# Fitting an antibody to a MazG-like enzyme

A tryptophan projects from a helix of the MazG-like nucleotide pyrophosphohydrolase of Fromanvirus, offering a broad aromatic surface among many charged neighbours. This enzyme is our target, and the binder is an antibody Fv.

Target sequence: MPEYPANLPIKTLEDIERYAAEADRSNINVLDPTACNNNRARWSAAALHTYAKTVGAEDVEQAISDMLGDLLHLCDAAKLDFSELYDQGRWHYAAELGGE

Starting design: VH: QVQLQQSDAELVKPGASVKISCKASGYTFTNYVIHWAKQKPEQGLEWIGYILPKYDLIKYNEKFKGKATLTADKSSSTAYMQLNSLTSEDSAVYFCKRMVRGHWGQGTTLTVSS VL: DIQMTQSPASLSVSVGETVTITCRASENIDNRLAWYQQKQGKSPQLLVYAASNLADGVPSRFSGSGSGTQYSLKINSLQSEDFGSYYCQHHDLEGLTFGGGTRLEIK

However plausible they look, all structures and binding effects here are computed, not measured.

The tryptophan is target W91. Binder residues carry the prefix VH or VL, unprefixed residues belong to the target, and numbering runs sequentially along each chain. Each round mutates the reference, meaning the best design so far.

## The helix around W91

Problem 1. Are VH Y32D, VH Y55N and VL A50G tolerated together without loss of affinity?

Solution. No, predicted affinity drops sharply. In the reference, VH Y32 rests against Q88, and VH Y55 covers H92, A95, E96 and E100 while hydrogen-bonding to E96. VL A50 only grazes D81. The variant has no reliable bound structure, so blaming the two lost rings is an inference.

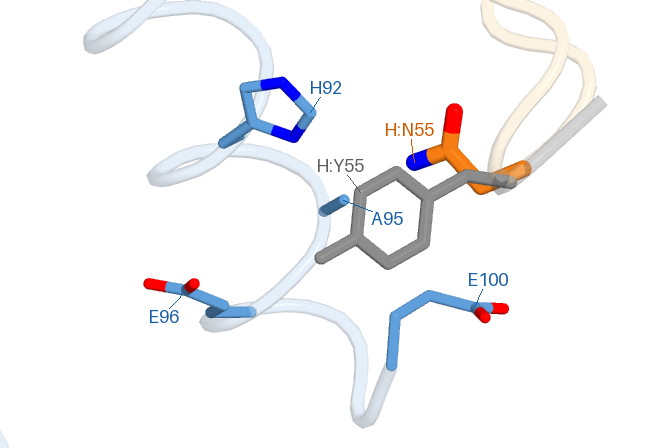
VH Y55N beside target H92, A95, E96 and E100, with the old side chain gray, the new one orange and target residues blue. In every panel, a dashed line is a polar contact in that particular model; some don't hold up in repeat predictions, and the text doesn't count them.

Problem 2. Describe the change in predicted affinity from VH Y55I with VL R32L.

Solution. It falls steeply, and no convincing complex emerges. Isoleucine cannot reproduce the tyrosine's hydrogen bond to E96. Leucine cannot replace the salt bridge to D87 made by VL R32, which also lies against S83. Either loss could matter.

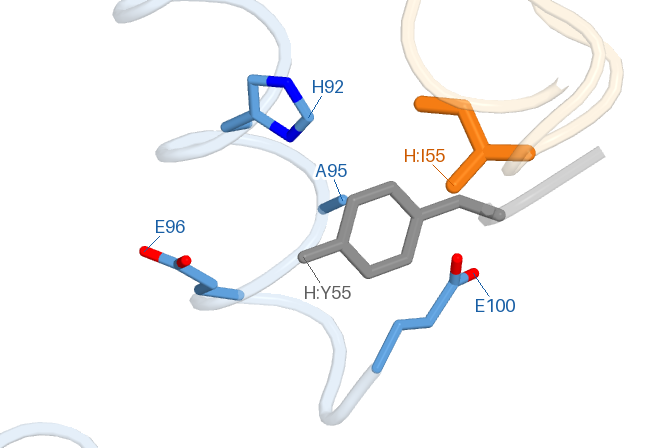
VH Y55I with target H92, A95, E96 and E100.

Problem 3. Does combining VH L52Q, VL D56K and VL D92Y improve binding?

Solution. No, a large regression is predicted, with the binder's placement uncertain. VH L52 offers a nonpolar surface to W91 and H92, which glutamine may match poorly. VL D56 pairs with K79, so lysine there could bring repulsion. VL D92 merely brushes D87 and W91.

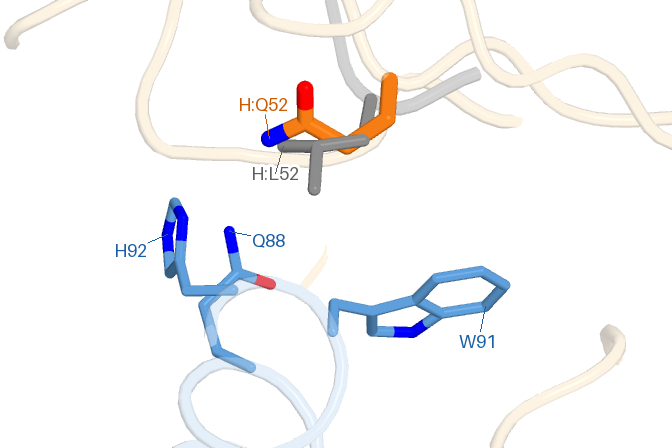
VH L52Q with target Q88, W91 and H92.

Problem 4. Would VH V100N with VL L93D bind better or worse than the reference?

Solution. Worse, in the prediction. Asparagine loosens the valine's contact with E84 and L85. VL D93 stays against D87 and W91 and gains a salt bridge to R90, but backbone hydrogen bonds from VH V33 to Q88 and VH R101 to E84 disappear. A new charge pair need not repay losses elsewhere.

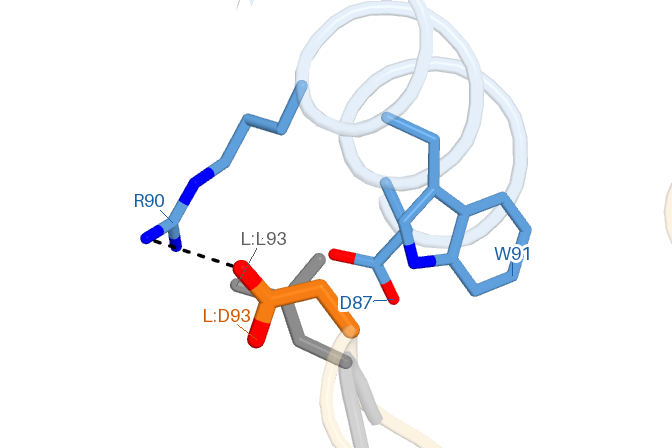
VL L93D with target D87, R90 and W91.

## The two ends of the site and its centre

Problem 5. Would dropping the variant with VH K54T, VH Y55W and VL Y49F mean missing a better binder?

Solution. No, predicted binding is about the same. VH T54 gains contact with H92. VH W55 covers the tyrosine's patch, hydrogen-bonding to H92 instead of E96, and VL F49 still lies across K79, L80 and D81. Nearby, VL hydrogen bonds to D76 and K79 appear as VL D56 loses its salt bridge. Ring-for-ring exchanges seem acceptable here, but the starting design remains the reference.

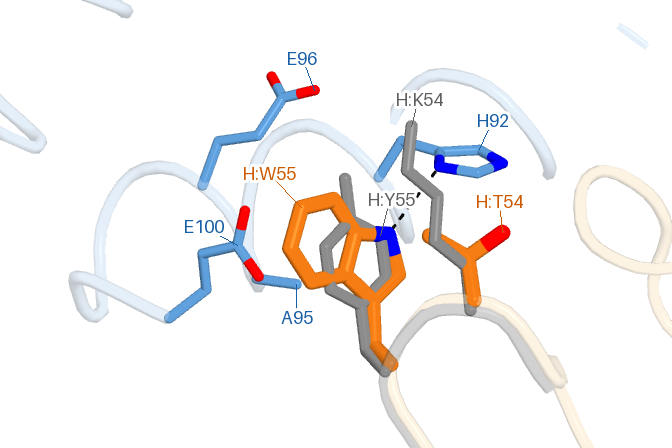
VH Y55W and VH K54T with target H92, A95, E96 and E100.

Problem 6. Are VH M99F and VL N53K tolerated without loss of affinity?

Solution. Yes, and predicted affinity even improves, making this the reference. VH F99 keeps the methionine's contacts with E84 and W91 and adds D87. Where VL N53 scarcely reaches D76, the longer, positive lysine forms a salt bridge. Either mutation could supply the gain.

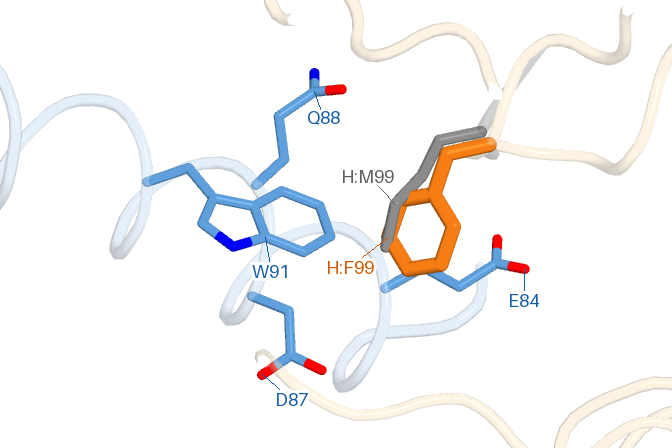
VH M99F with target E84, D87, Q88 and W91.

Problem 7. How does predicted affinity respond to VH Y32Q with VH Y55F?

Solution. It falls. VH Q32 still meets Q88, and VH F55 still covers H92 and A95, but without a hydroxyl it loses the hydrogen bond to E96. VH L52 also slips off H92. Alongside round 5, this suggests that VH position 55 prefers a ring that can donate a hydrogen bond, although VH Y32Q may share the blame.

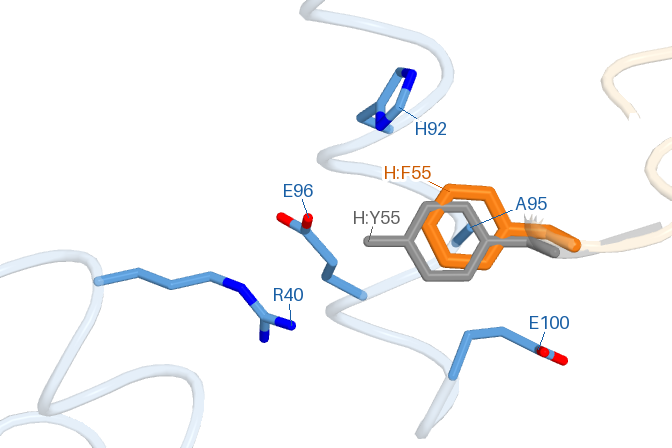
VH Y55F with target R40, H92, A95, E96 and E100.

Problem 8. Does VH N31T with VH F99T represent an improvement?

Solution. Yes, modelled binding improves, and both mutations join VL K53 in the reference. VH T31 preserves the backbone hydrogen bonds to Q88 and H92 and adds packing against H92. VH T99 keeps W91 and exchanges E84 and D87 for Q88, while VH V100 and VL H91 settle against E84. The smaller side chain may give its neighbours room.

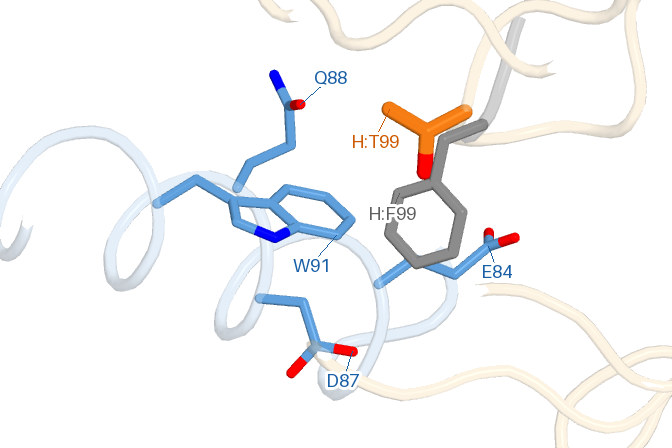
VH F99T with target E84, D87, Q88 and W91.

## D87, W91 and their surroundings

Problem 9. Would a variant with VH V100S, VL R32N and VL L93A bind better or worse?

Solution. It is expected to bind far worse. Serine gives up most of the valine's contact with E84, L85 and Q88. Asparagine hydrogen-bonds to S83 but forfeits the D87 salt bridge. Alanine retains the backbone hydrogen bond to W91 without the leucine's packing against D87, R90 and W91. Three shortened side chains probably leave too little interface.

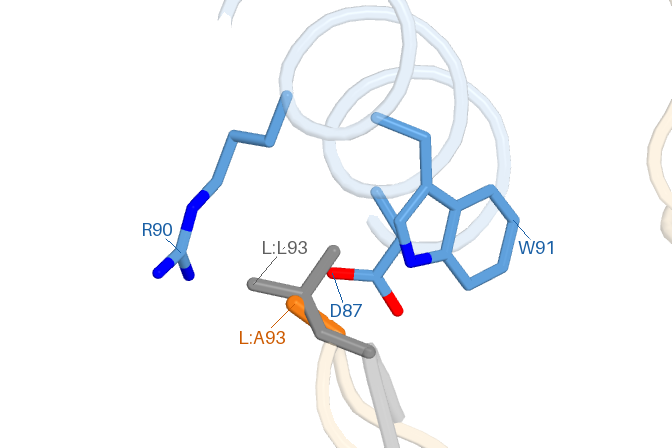
VL L93A with target D87, R90 and W91.

Problem 10. Would setting aside the combination of VH Y50F, VH L57I and VL D92S cost us a better binder?

Solution. No, computed binding is roughly level, so the reference stays. VH F50 remains against W91 without the tyrosine's hydrogen bond, VH I57 only skims that ring, and VL S92 is as peripheral as the aspartate. VH V33 and VH T99 lose contacts too. These losses do not explain the unchanged result.

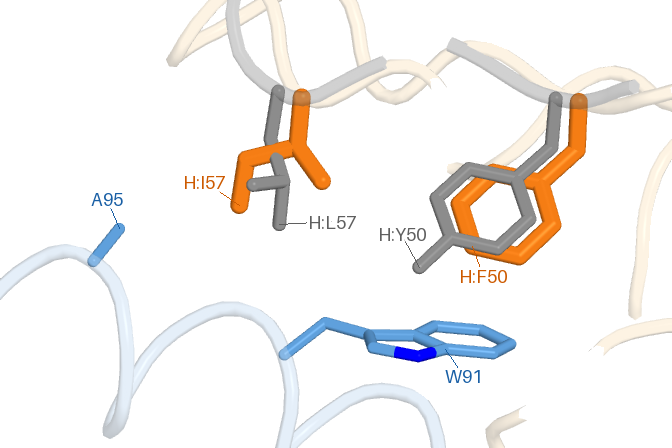
VH Y50F and VH L57I with target W91 and A95.

Problem 11. Are VH L57Y and VH R101K tolerated?

Solution. Yes, with predicted affinity essentially unchanged, so neither is carried forward. VH Y57 extends the leucine's W91 contact to A94 and A95. VH K101 keeps the L80 contact and the backbone hydrogen bond to E84, but loses the arginine's bonds to the backbone of A78 and K79. Gain and loss may cancel, or both may be minor.

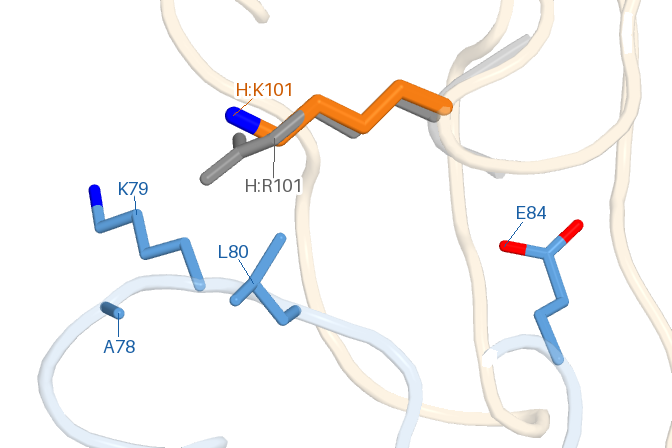
VH R101K with target A78, K79, L80 and E84.

Problem 12. Describe the combined effect of VL R32F, VL K53S and VL L93F on predicted affinity.

Solution. It falls a long way. VL F32 lies against S83 and Y86 but cannot pair with D87, and VL S53 lets go of D76. VL F93 keeps the leucine's R90 and W91 contacts, meeting D87 through a backbone hydrogen bond instead. Removing two salt bridges to this acidic surface is the likeliest cause.

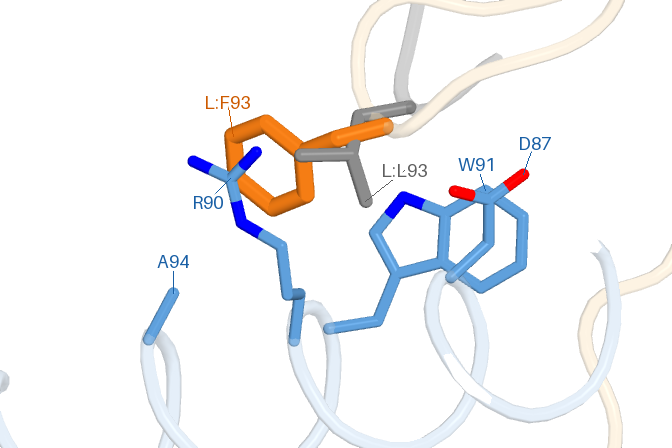
VL L93F with target D87, R90, W91 and A94.

## From the K79–D81 loop back to the helix

Problem 13. Is VH L57V with VL Y49K an improvement?

Solution. No, it is a predicted regression. The shorter VH V57 no longer reaches W91. VL K49 touches K79 and D81 and hydrogen-bonds to the K79 backbone, but lacks the tyrosine's contact with L80, and VH R101 loses its own bond to K79. Reduced nonpolar contact at both positions may be responsible.

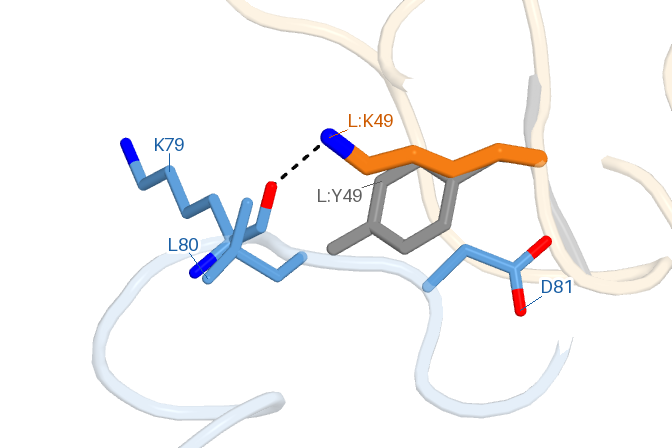
VL Y49K with target K79, L80 and D81.

Problem 14. Would VH T99K with VL Y49D bind better or worse than the reference?

Solution. Far worse by prediction, with no trustworthy structure to inspect. Lysine puts a long, charged chain where threonine fits against Q88 and W91. Aspartate removes the ring spanning the target loop and could repel D81.

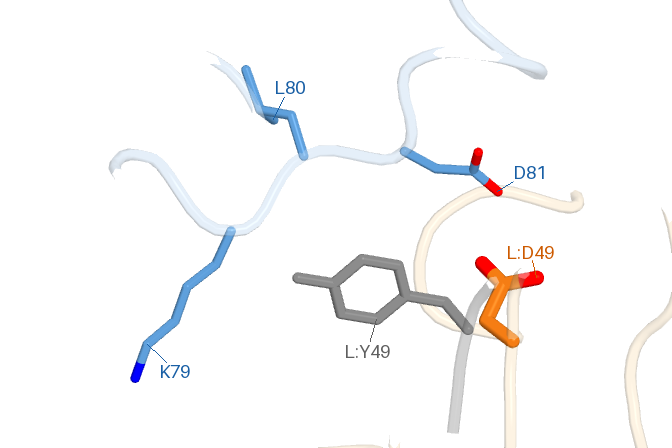
VL Y49D with target K79, L80 and D81.

Problem 15. If VH Y32G with VL D92I leaves the panel, do we miss a better binder?

Solution. No, predicted binding declines severely, and the complex cannot be modelled reliably. Glycine removes the ring beside Q88 and may loosen the loop that presents backbone hydrogen bonds there. VL D92 hardly meets D87 or W91, so its contacts explain little, though isoleucine could alter its loop's shape.

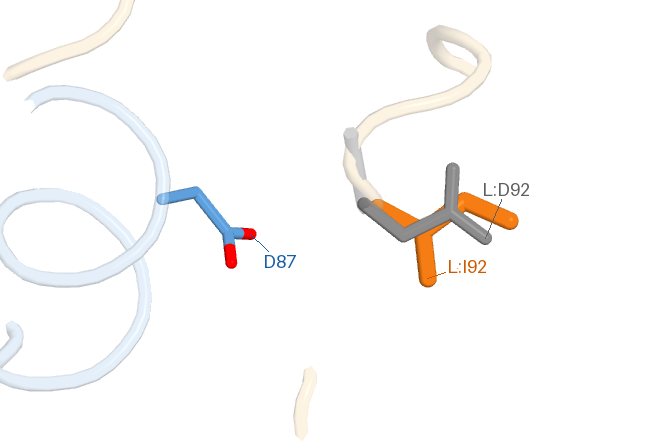
VL D92I with target D87.

Problem 16. Can the binder take VL Y49A and VL D92Y without losing affinity?

Solution. No, predicted affinity drops. Alanine reduces the contact with K79, L80 and D81 to a faint touch on D81, while VL position 92 stays marginal. VL A50 and VL K53 gain contacts, but VH V33, VH T99 and VH R101 lose some. The neighbours apparently cannot make up for the missing ring.

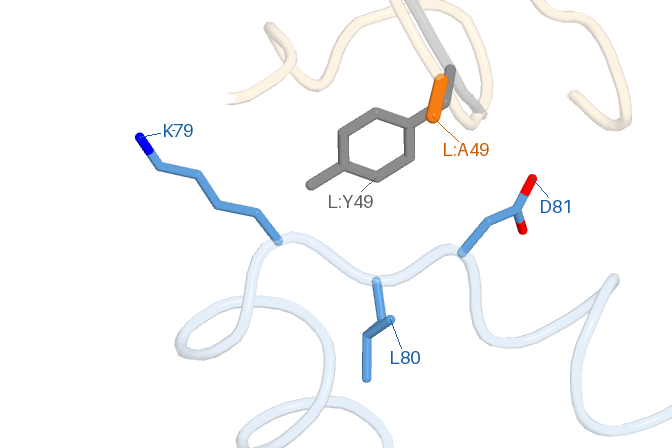
VL Y49A with target K79, L80 and D81.

Problem 17. What happens to predicted affinity with VH Y50A, VH D56G and VL L93F?

Solution. It rises, and all three enter the reference. VH A50 still touches W91 without the tyrosine's hydrogen bond, and VH position 56 has no lasting contact before or after. VL F93 keeps R90 and W91 and trades D87 for A94. VH K59 now meets W91 as VH T99 leaves it, and VH L57 adds A95. Shrinking one side chain may make room for others around the tryptophan. VL L93F also appears in round 12, with the opposite outcome, so a mutation should not be judged from one combination.

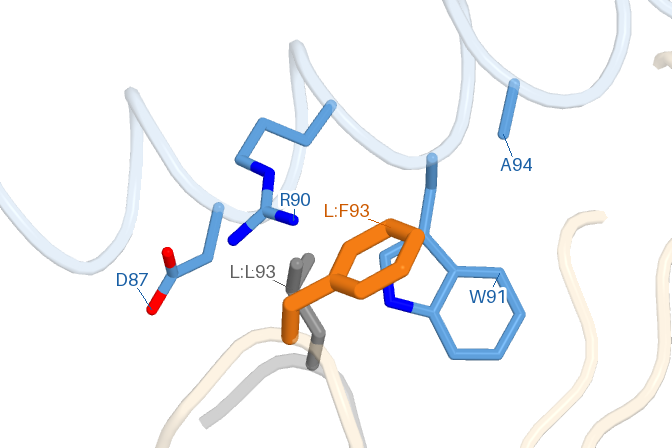
VL L93F with target D87, R90, W91 and A94.

## The whole interface

The round 17 design is the best overall, with predicted binding far better than the start. It carries VH N31T, VH Y50A, VH D56G, VH M99T, VL N53K and VL L93F.

Final design: VH: QVQLQQSDAELVKPGASVKISCKASGYTFTTYVIHWAKQKPEQGLEWIGAILPKYGLIKYNEKFKGKATLTADKSSSTAYMQLNSLTSEDSAVYFCKRTVRGHWGQGTTLTVSS VL: DIQMTQSPASLSVSVGETVTITCRASENIDNRLAWYQQKQGKSPQLLVYAASKLADGVPSRFSGSGSGTQYSLKINSLQSEDFGSYYCQHHDFEGLTFGGGTRLEIK

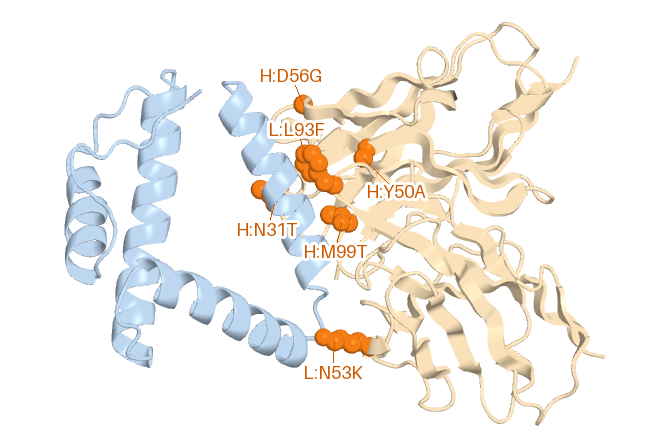
The final complex, with the target pale blue, the binder pale orange and side chains that differ from the start as orange spheres.

Because every round combines mutations, the preferences of individual positions are inferred.

Around W91, the predictions favor a largely nonpolar enclosure built from VH V33, VH A50, VH L52, VH L57 and a bulky hydrophobic residue at VL 93. A hydrogen bond from VH position 50 appears dispensable. Near E84, L85 and Q88, they favor a compact threonine at VH 99 and a nonpolar valine at VH 100, with backbone hydrogen bonds from VH positions 31, 33 and 101.

They also favor rings at VH 32 against Q88, at VL 49 across the K79–D81 loop, and at VH 55 near H92 and E96, where the ring should carry a hydrogen-bond donor. The acidic D87 and D76 are best met by positive side chains, VL R32 and VL K53.

The changes to avoid, by these predictions, are replacing those three rings with non-aromatic residues, removing those positive charges, and putting small or polar side chains at VH 100 and VL 93.